An asparagine on a helix of the target lies at the heart of this site, where it forms hydrogen bonds with the backbone of a nanobody's CDR1 loop. The target is a Rap1a immunity protein domain-containing protein from Photobacterium, and the binder is a nanobody of 125 residues. All structures are computed, and calculation rather than experiment decides whether a change strengthens binding, weakens it or leaves it alone.

The target sequence, possibly a single domain of the protein, is: MKNWILAIALFFTCHTHAQEVAWTGMKTDRLIVISEQGDKGFQFAMLYILGIADGLEGQRAISRVGPCRVEGTTTNHEIASKILNSVKALDKPKEPAGKVVINAYLSSYCPDSMTQ

The starting nanobody is: QVQLQESGGGLVQAGGSLRLSCAASGGTFIPVAMGWFRQAPGKEREFVAASNWLSGSTYYADSVRGRFTISRDNAKNTVYLEMNSLKPEDTAVYYCAATSNANVDVRKEEGYKFWGQGTQVTVSS

Folding the sequences together gives this model.
């Protein structure tokens, strides 16, 4: 018997270093459409964006590298609106919404994190 | 790692035209601005043109305004520099640059973290 089990194990471990992100299914155009559906739609988009922002900041805290955004004078609504406007301006309607939101947030608040 | 690849350089007669392209690739990266700089032999690298994708604004050095046009293809993460009415003084290595920082002056090379290897443009008299 050939060592196919060992080859499969080595293949799996090697590919974890090169794997692309397994994004969830929502595309950016859907997020934008939702955000334009009145106050409820905007609240959905805001919570989506702020959830990603908190995840990014939380991961930085876990990794002890300091926050991207320090305590400030801007409201959650202002942050979400800025990021949503950047998402629209980046104009990537078929990209995963999470990918575009991450880039919009990091470019505004943590640009140095994207150069490494 | 973000990679920038220029193409479209070459030799052209004065008064001619050339189109440079620069494609960005590299995982999850989406640039927020891209620009072109150039360096002639014995000179410092200088700003040529930039596109700020967040504001929608474009910027040109005075020496190229009206002759060069910067544009982009959003689907391909690609920026173009259409160069018309070329002069011998336009002879240089042209560099594409990109930034992920929304808060930089896109006309300054210090604002850009990602750089291509450059493409030669030679304008003969």

Numbering runs sequentially along each chain and follows no antibody scheme. At the start, CDR1 lies against target Lys99 and Asn103, the asparagine just described. CDR2 and the neighbouring framework meet the target between Ser86 and Lys92, while CDR3 follows it from Ser107 to Thr115. Each candidate is made from, and compared with, the best design so far, called the parent sequence.

The first candidate changes binder Thr28 to Ile and Leu54 to Asp. Thr28, in CDR1, rests on target Trp23 and bonds through its backbone to target Asn103, while Leu54, in CDR2, lies against target Ser86 and Leu90. The candidate ranks far lower and is dropped. It has no reliable predicted placement on the target. A charge beside a leucine may be costly, as may the loss of the threonine hydroxyl, but the two effects cannot be separated.

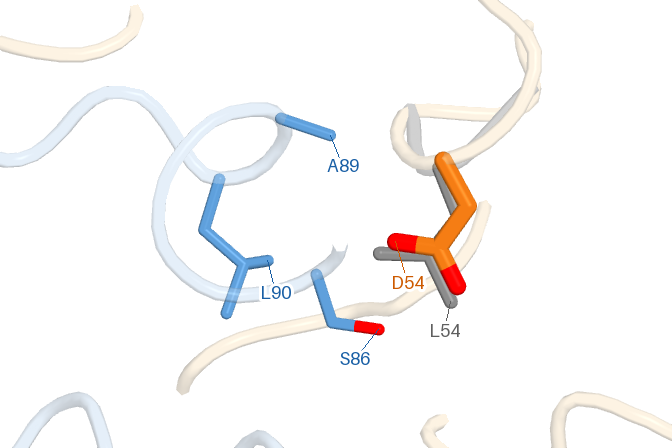
Binder Leu54 to Asp, laid onto the parent's pose near target Ser86, Ala89 and Leu90, with the old side chain gray, the new one orange and target residues blue. Only one of the repeated predictions is pictured each time, with dashes for its possible hydrogen bonds; the description keeps to bonds found in a majority of the models.

In CDR3, binder Ser100 to Phe replaces a small residue that touches target Met114. This candidate ranks far higher and becomes the parent sequence. Phe100 keeps the Met114 contact and adds a backbone hydrogen bond to target Ser107. CDR1 also resettles: binder Phe29 gains contact with target Ile102 and Asn103, while binder Gly27 and Thr28 lose their backbone hydrogen bonds and Thr28 leaves target Trp23. The aromatic ring probably suits the nonpolar methionine better than serine does, and may help seat both loops.

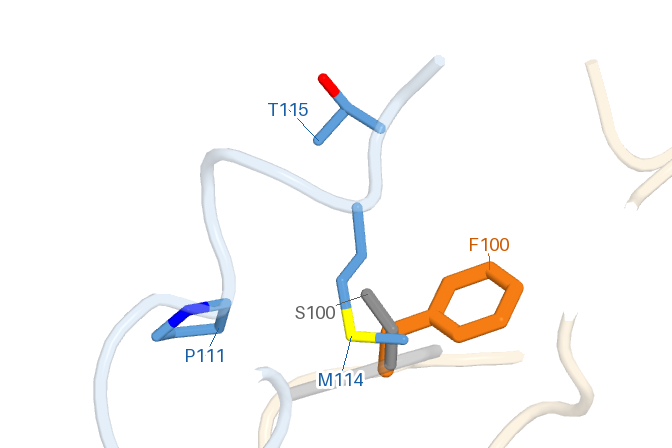
Binder Ser100 to Phe, with target Pro111, Met114 and Thr115.

Two CDR3 changes follow together, Asn101 to Arg and Lys113 to Leu. Asn101 sits against target Pro111, and Lys113 forms a salt bridge with target Asp112. The pair ranks far lower. Arg101 stays on Pro111 and takes over the salt bridge, and Leu113 meets target Thr115. However, binder Ala102 no longer packs against target Ser107, and binder Asn103 loses its hydrogen bond to the backbone of target Ser108. The relocated charge pair apparently cannot make up for a loosened loop.

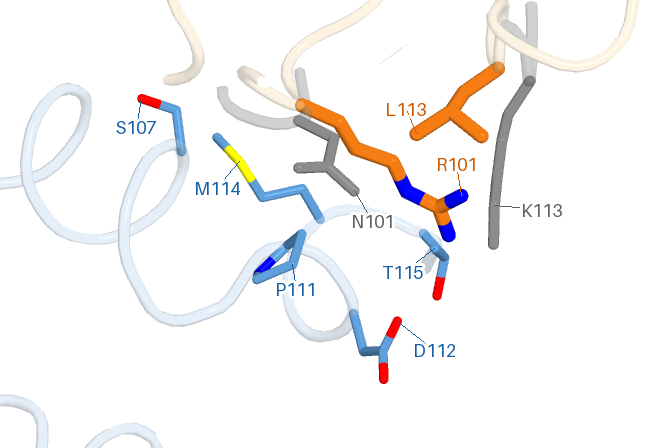
Binder Asn101 to Arg and Lys113 to Leu, with target Ser107, Pro111, Asp112 and Thr115.

Another candidate combines binder Thr28 to Leu with Lys113 to Tyr. Thr28 now only grazes target Lys99, whereas Lys113 pairs with target Asp112. The result ranks far below the parent sequence, with no dependable model of the complex. Tyrosine cannot preserve the salt bridge and leucine lacks the threonine hydroxyl, so either change could be responsible.

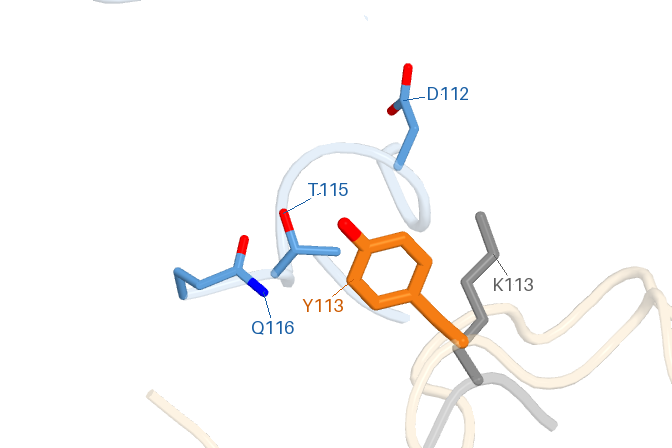
Binder Lys113 to Tyr, with target Asp112, Thr115 and Gln116.

Binder Phe29 to Ser exchanges the CDR1 ring that lies across target Ile102, Asn103 and Met114 for a small polar group. It ranks far lower, and the nanobody cannot be placed with confidence. Serine is presumably too short and too polar to cover this largely nonpolar patch.

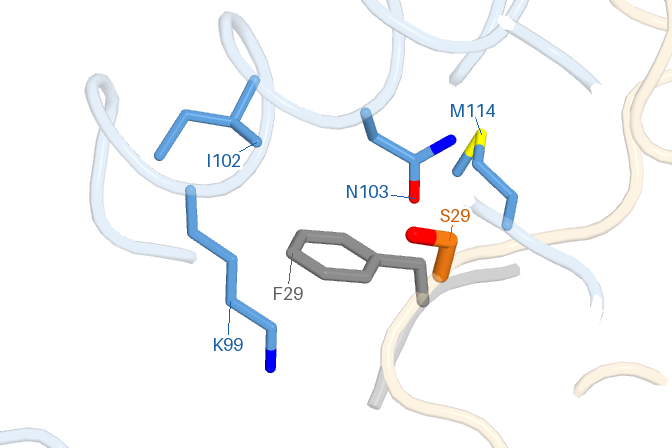
Binder Phe29 to Ser, laid onto the parent's pose near target Lys99, Ile102, Asn103 and Met114.

Binder Thr28 to Val swaps a hydroxyl for a methyl group at the residue that brushes target Lys99. This too ranks far lower. Valine makes the same marginal contact, so the interface does not explain the result. Since the two side chains are nearly the same shape, the hydroxyl may matter to the conformation or solvation of CDR1, which would also fit the candidates carrying isoleucine and leucine here.

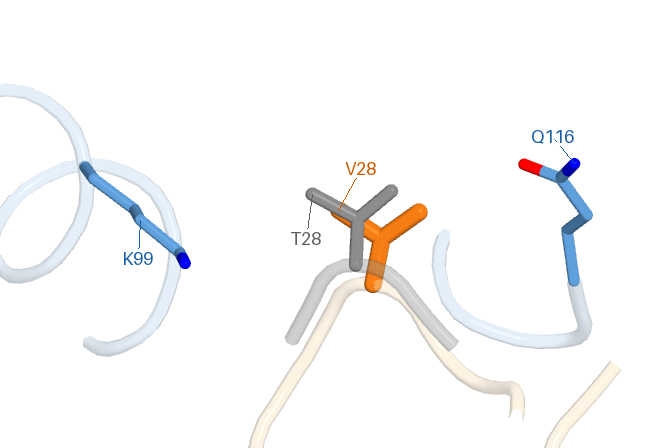
Binder Thr28 to Val, with target Lys99 and Gln116.

Binder Lys113 to Arg alters the salt-bridge partner of target Asp112. The ranking is essentially unchanged, and the parent sequence keeps its lysine. Arginine retains the bridge and also reaches target Thr115, which suggests that either positive side chain serves and that the extra contact adds little.

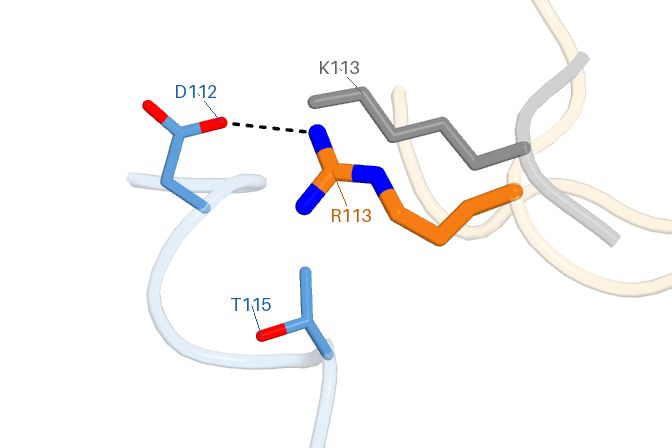
Binder Lys113 to Arg, with target Asp112 and Thr115.

The same Lys113 to Arg change, opposite target Asp112, is next paired with binder Phe29 to Ile, on the patch formed by target Ile102, Asn103 and Met114. Together they rank far lower and yield no trustworthy pose. Because the arginine is neutral alone, isoleucine is the likelier cause. It is hydrophobic, but its branched shape may be a poor substitute for a broad, flat ring.

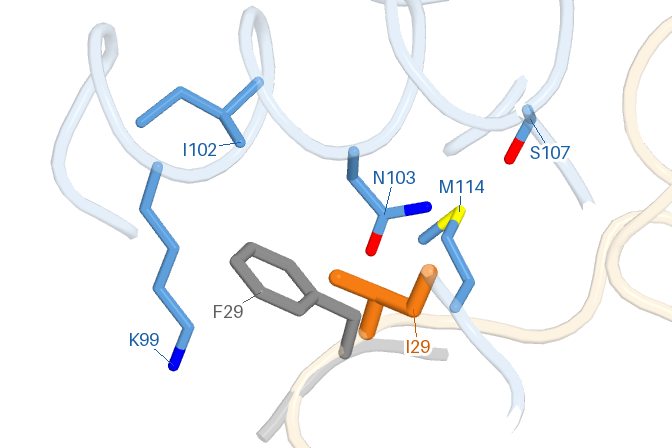
Binder Phe29 to Ile, laid onto the parent's pose near target Ile102, Asn103 and Met114.

Binder Phe29 to Asn puts an amide where the ring meets those same three target residues. The candidate ranks far lower, and its position on the target is uncertain. As with serine, a smaller polar side chain probably leaves target Ile102 and Met114 without a suitable partner.

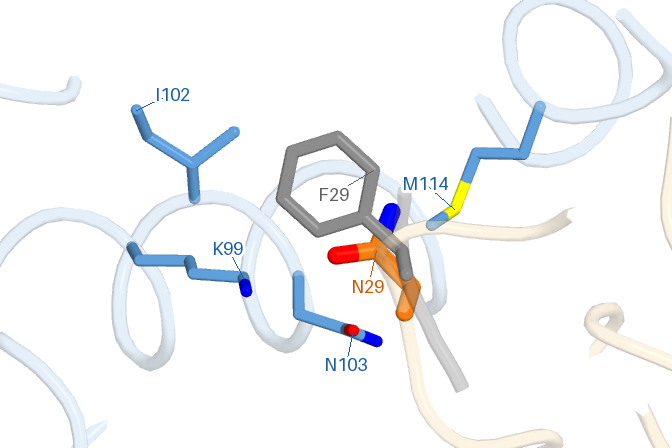
Binder Phe29 to Asn, superposed on the parent's pose near target Lys99, Ile102, Asn103 and Met114.

Further along CDR1, Pro31 to His changes a residue with only a glancing contact to target Leu90. A far lower ranking follows, without a credible bound arrangement. So slight a contact hardly accounts for this. Proline restricts the backbone, and may hold the neighbouring binder residues in position.

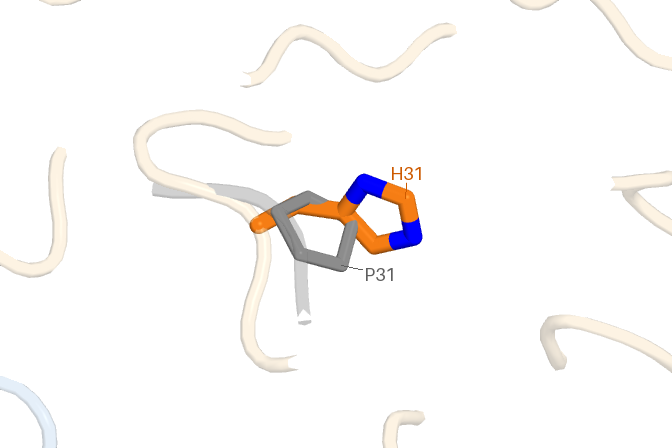
Binder Pro31 to His, laid onto the parent's pose, with no target residue near enough to be drawn.

Binder Asn101 to Thr is a single change at the CDR3 residue that rests on target Pro111. It ranks far lower. Threonine still touches the proline, but the pose shifts and binder Asn103 again loses its hydrogen bond to target Ser108. Asn101 therefore seems to support the local loop geometry in a way that contact with Pro111 alone does not secure.

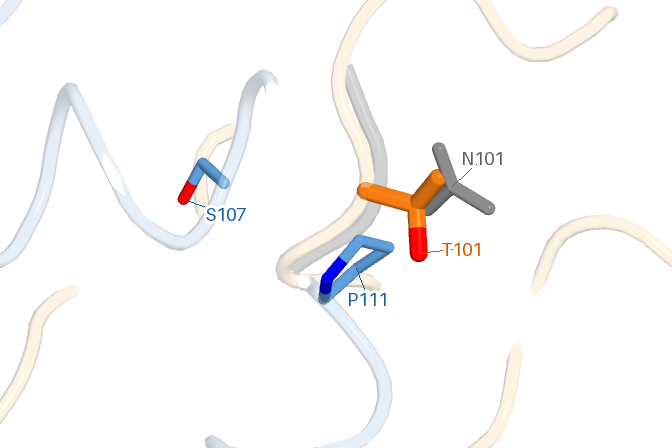
Binder Asn101 to Thr, with target Ser107 and Pro111.

The next candidate carries binder Val32 to Ile and Asn101 to Lys. Val32, in CDR1, lies just within reach of target Leu90, Asn103 and Ser107, and Asn101 adjoins target Pro111. It ranks far lower, with no well-defined complex. Losing Asn101 is a plausible cause given the threonine result, although crowding by the larger isoleucine cannot be excluded.

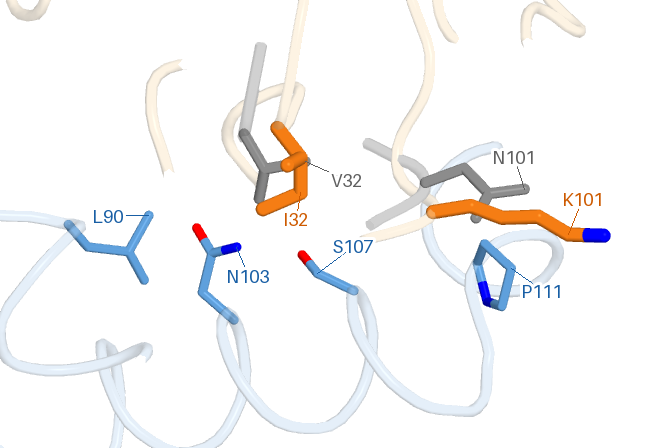
Binder Asn101 to Lys and Val32 to Ile, with target Leu90, Asn103, Ser107 and Pro111.

Binder Ile30 to Met affects a CDR1 residue that leans on target Lys92 and bonds through its backbone to target Asn103. This candidate ranks about level with the parent sequence and is not carried forward. Methionine keeps both interactions and adds target Leu90, while binder Val32 settles against target Ser107. A little more nonpolar contact here appears to be tolerated without improving predicted binding.

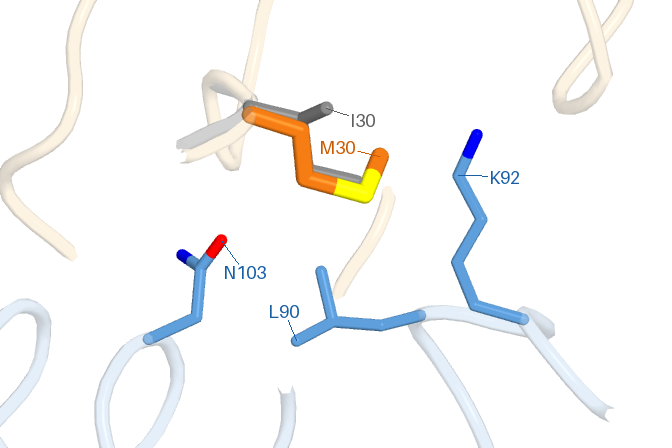
Binder Ile30 to Met, with target Leu90, Lys92 and Asn103.

At the end of CDR3, Phe114 to Asn replaces a ring that lies against target Thr115. The ranking hardly moves, and the parent sequence stands. Asn114 makes no persistent contact with the target, which implies that the ring's contact contributes little.

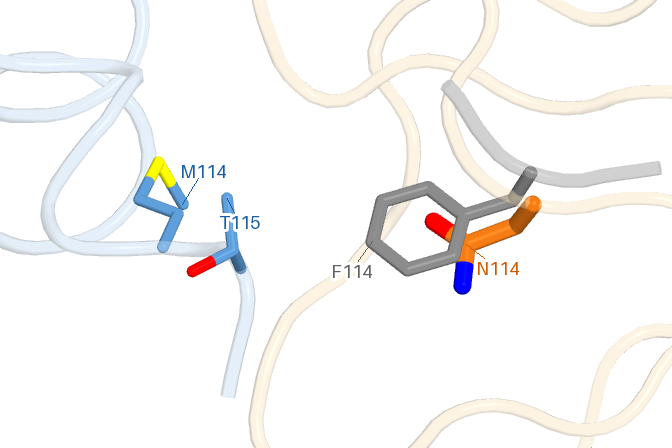
Binder Phe114 to Asn, with target Met114 and Thr115.

Binder Phe29 to Leu and Asn101 to Arg then come together, the first residue facing target Ile102, Asn103 and Met114 and the second target Pro111. The combination ranks far lower. Leucine keeps two of the ring's partners but loses Ile102. Arginine stays on Pro111, yet the bond from binder Asn103 to target Ser108 disappears once more. Both losses may contribute, and neither is isolated.

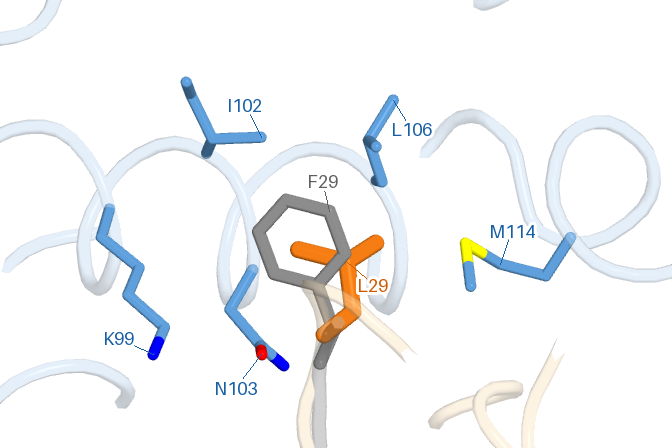
Binder Phe29 to Leu, with target Ile102, Asn103, Leu106 and Met114.

Binder Phe114 to Ser returns to the ring beside target Thr115. It ranks much the same as the parent sequence, which is retained. Serine has no lasting target contact. Elsewhere, binder Ile30 gains packing against target Asn103 and binder Asn74 against target Asp91, while binder Phe29 slips off target Ile102. Binder position 114 again looks permissive, and losing the Ile102 contact need not by itself be costly.

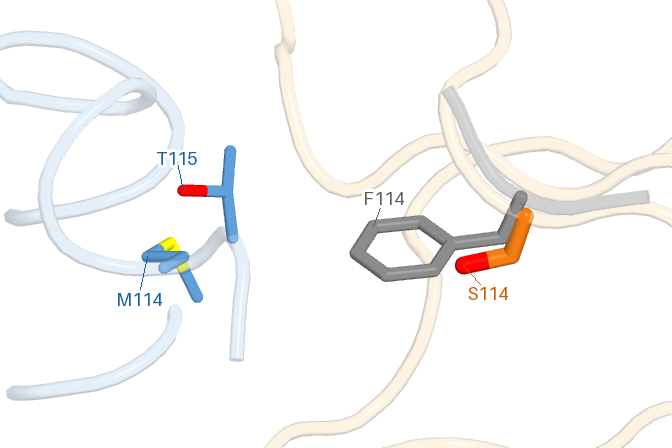
Binder Phe114 to Ser, with target Met114 and Thr115.

Another candidate joins binder Ile30 to Tyr with Lys113 to Arg. Ile30 touches target Lys92 and makes a backbone hydrogen bond to target Asn103, and Lys113 bridges to target Asp112. The candidate ranks higher and becomes the parent sequence. Tyr30 keeps the old interactions, extends its packing to target Glu95, Lys99 and Asn103, and hydrogen-bonds to Glu95 and Lys99. Arg113 holds the salt bridge and adds target Thr115. Since the arginine alone makes no clear difference, tyrosine probably supplies the gain, though it is never tried separately. Its ring can lie along the lysines' hydrocarbon stems while its hydroxyl engages charged groups, which neither isoleucine nor methionine can do.

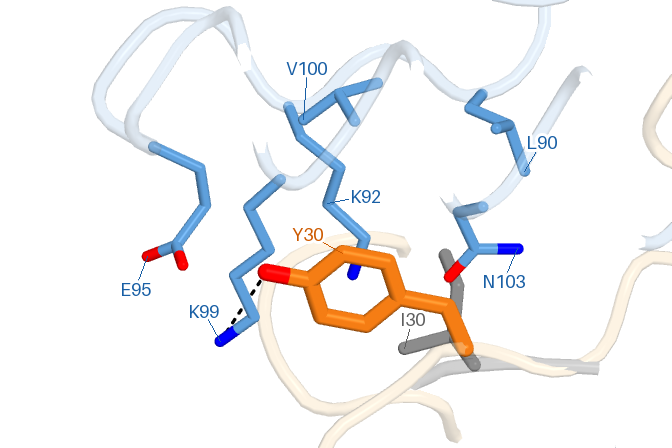
Binder Ile30 to Tyr, with target Lys92, Glu95, Lys99 and Asn103.

The best design overall thus carries Ile30 to Tyr, Ser100 to Phe and Lys113 to Arg. It ranks far higher than the starting nanobody, and its interface is predicted with moderate confidence.

Its sequence is: QVQLQESGGGLVQAGGSLRLSCAASGGTFYPVAMGWFRQAPGKEREFVAASNWLSGSTYYADSVRGRFTISRDNAKNTVYLEMNSLKPEDTAVYYCAATFNANVDVRKEEGYRFWGQGTQVTVSS

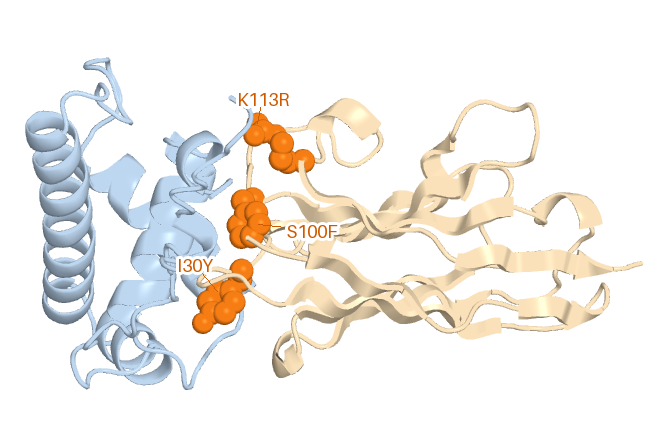
The whole final complex, with the target pale blue, the binder pale orange and the side chains that differ from the start as orange spheres.

Against this target, the predictions favor an interface built on three aromatic binder residues. Phe29 covers target Ile102, Asn103 and Met114, Phe100 also meets Met114, and Tyr30 brings a ring and a hydroxyl to the charged patch of target Lys92, Glu95 and Lys99. Either lysine or arginine suits binder position 113, opposite target Asp112, and binder position 114 tolerates small polar residues. Binder Leu54 and the framework residues Arg72, Asn74 and Asn77 hold the target between Ser86 and Lys92, and binder Ala102 and Asn103 bond to the target backbone at Ser107 and Ser108, although none of these is tested individually.

The predictions also favor keeping binder Thr28, Pro31 and Asn101, whose modest contacts suggest a role in shaping the loops. They disfavor aliphatic side chains at binder position 28, smaller or non-aromatic ones at position 29, and replacements at position 101, even those that preserve the contact with target Pro111.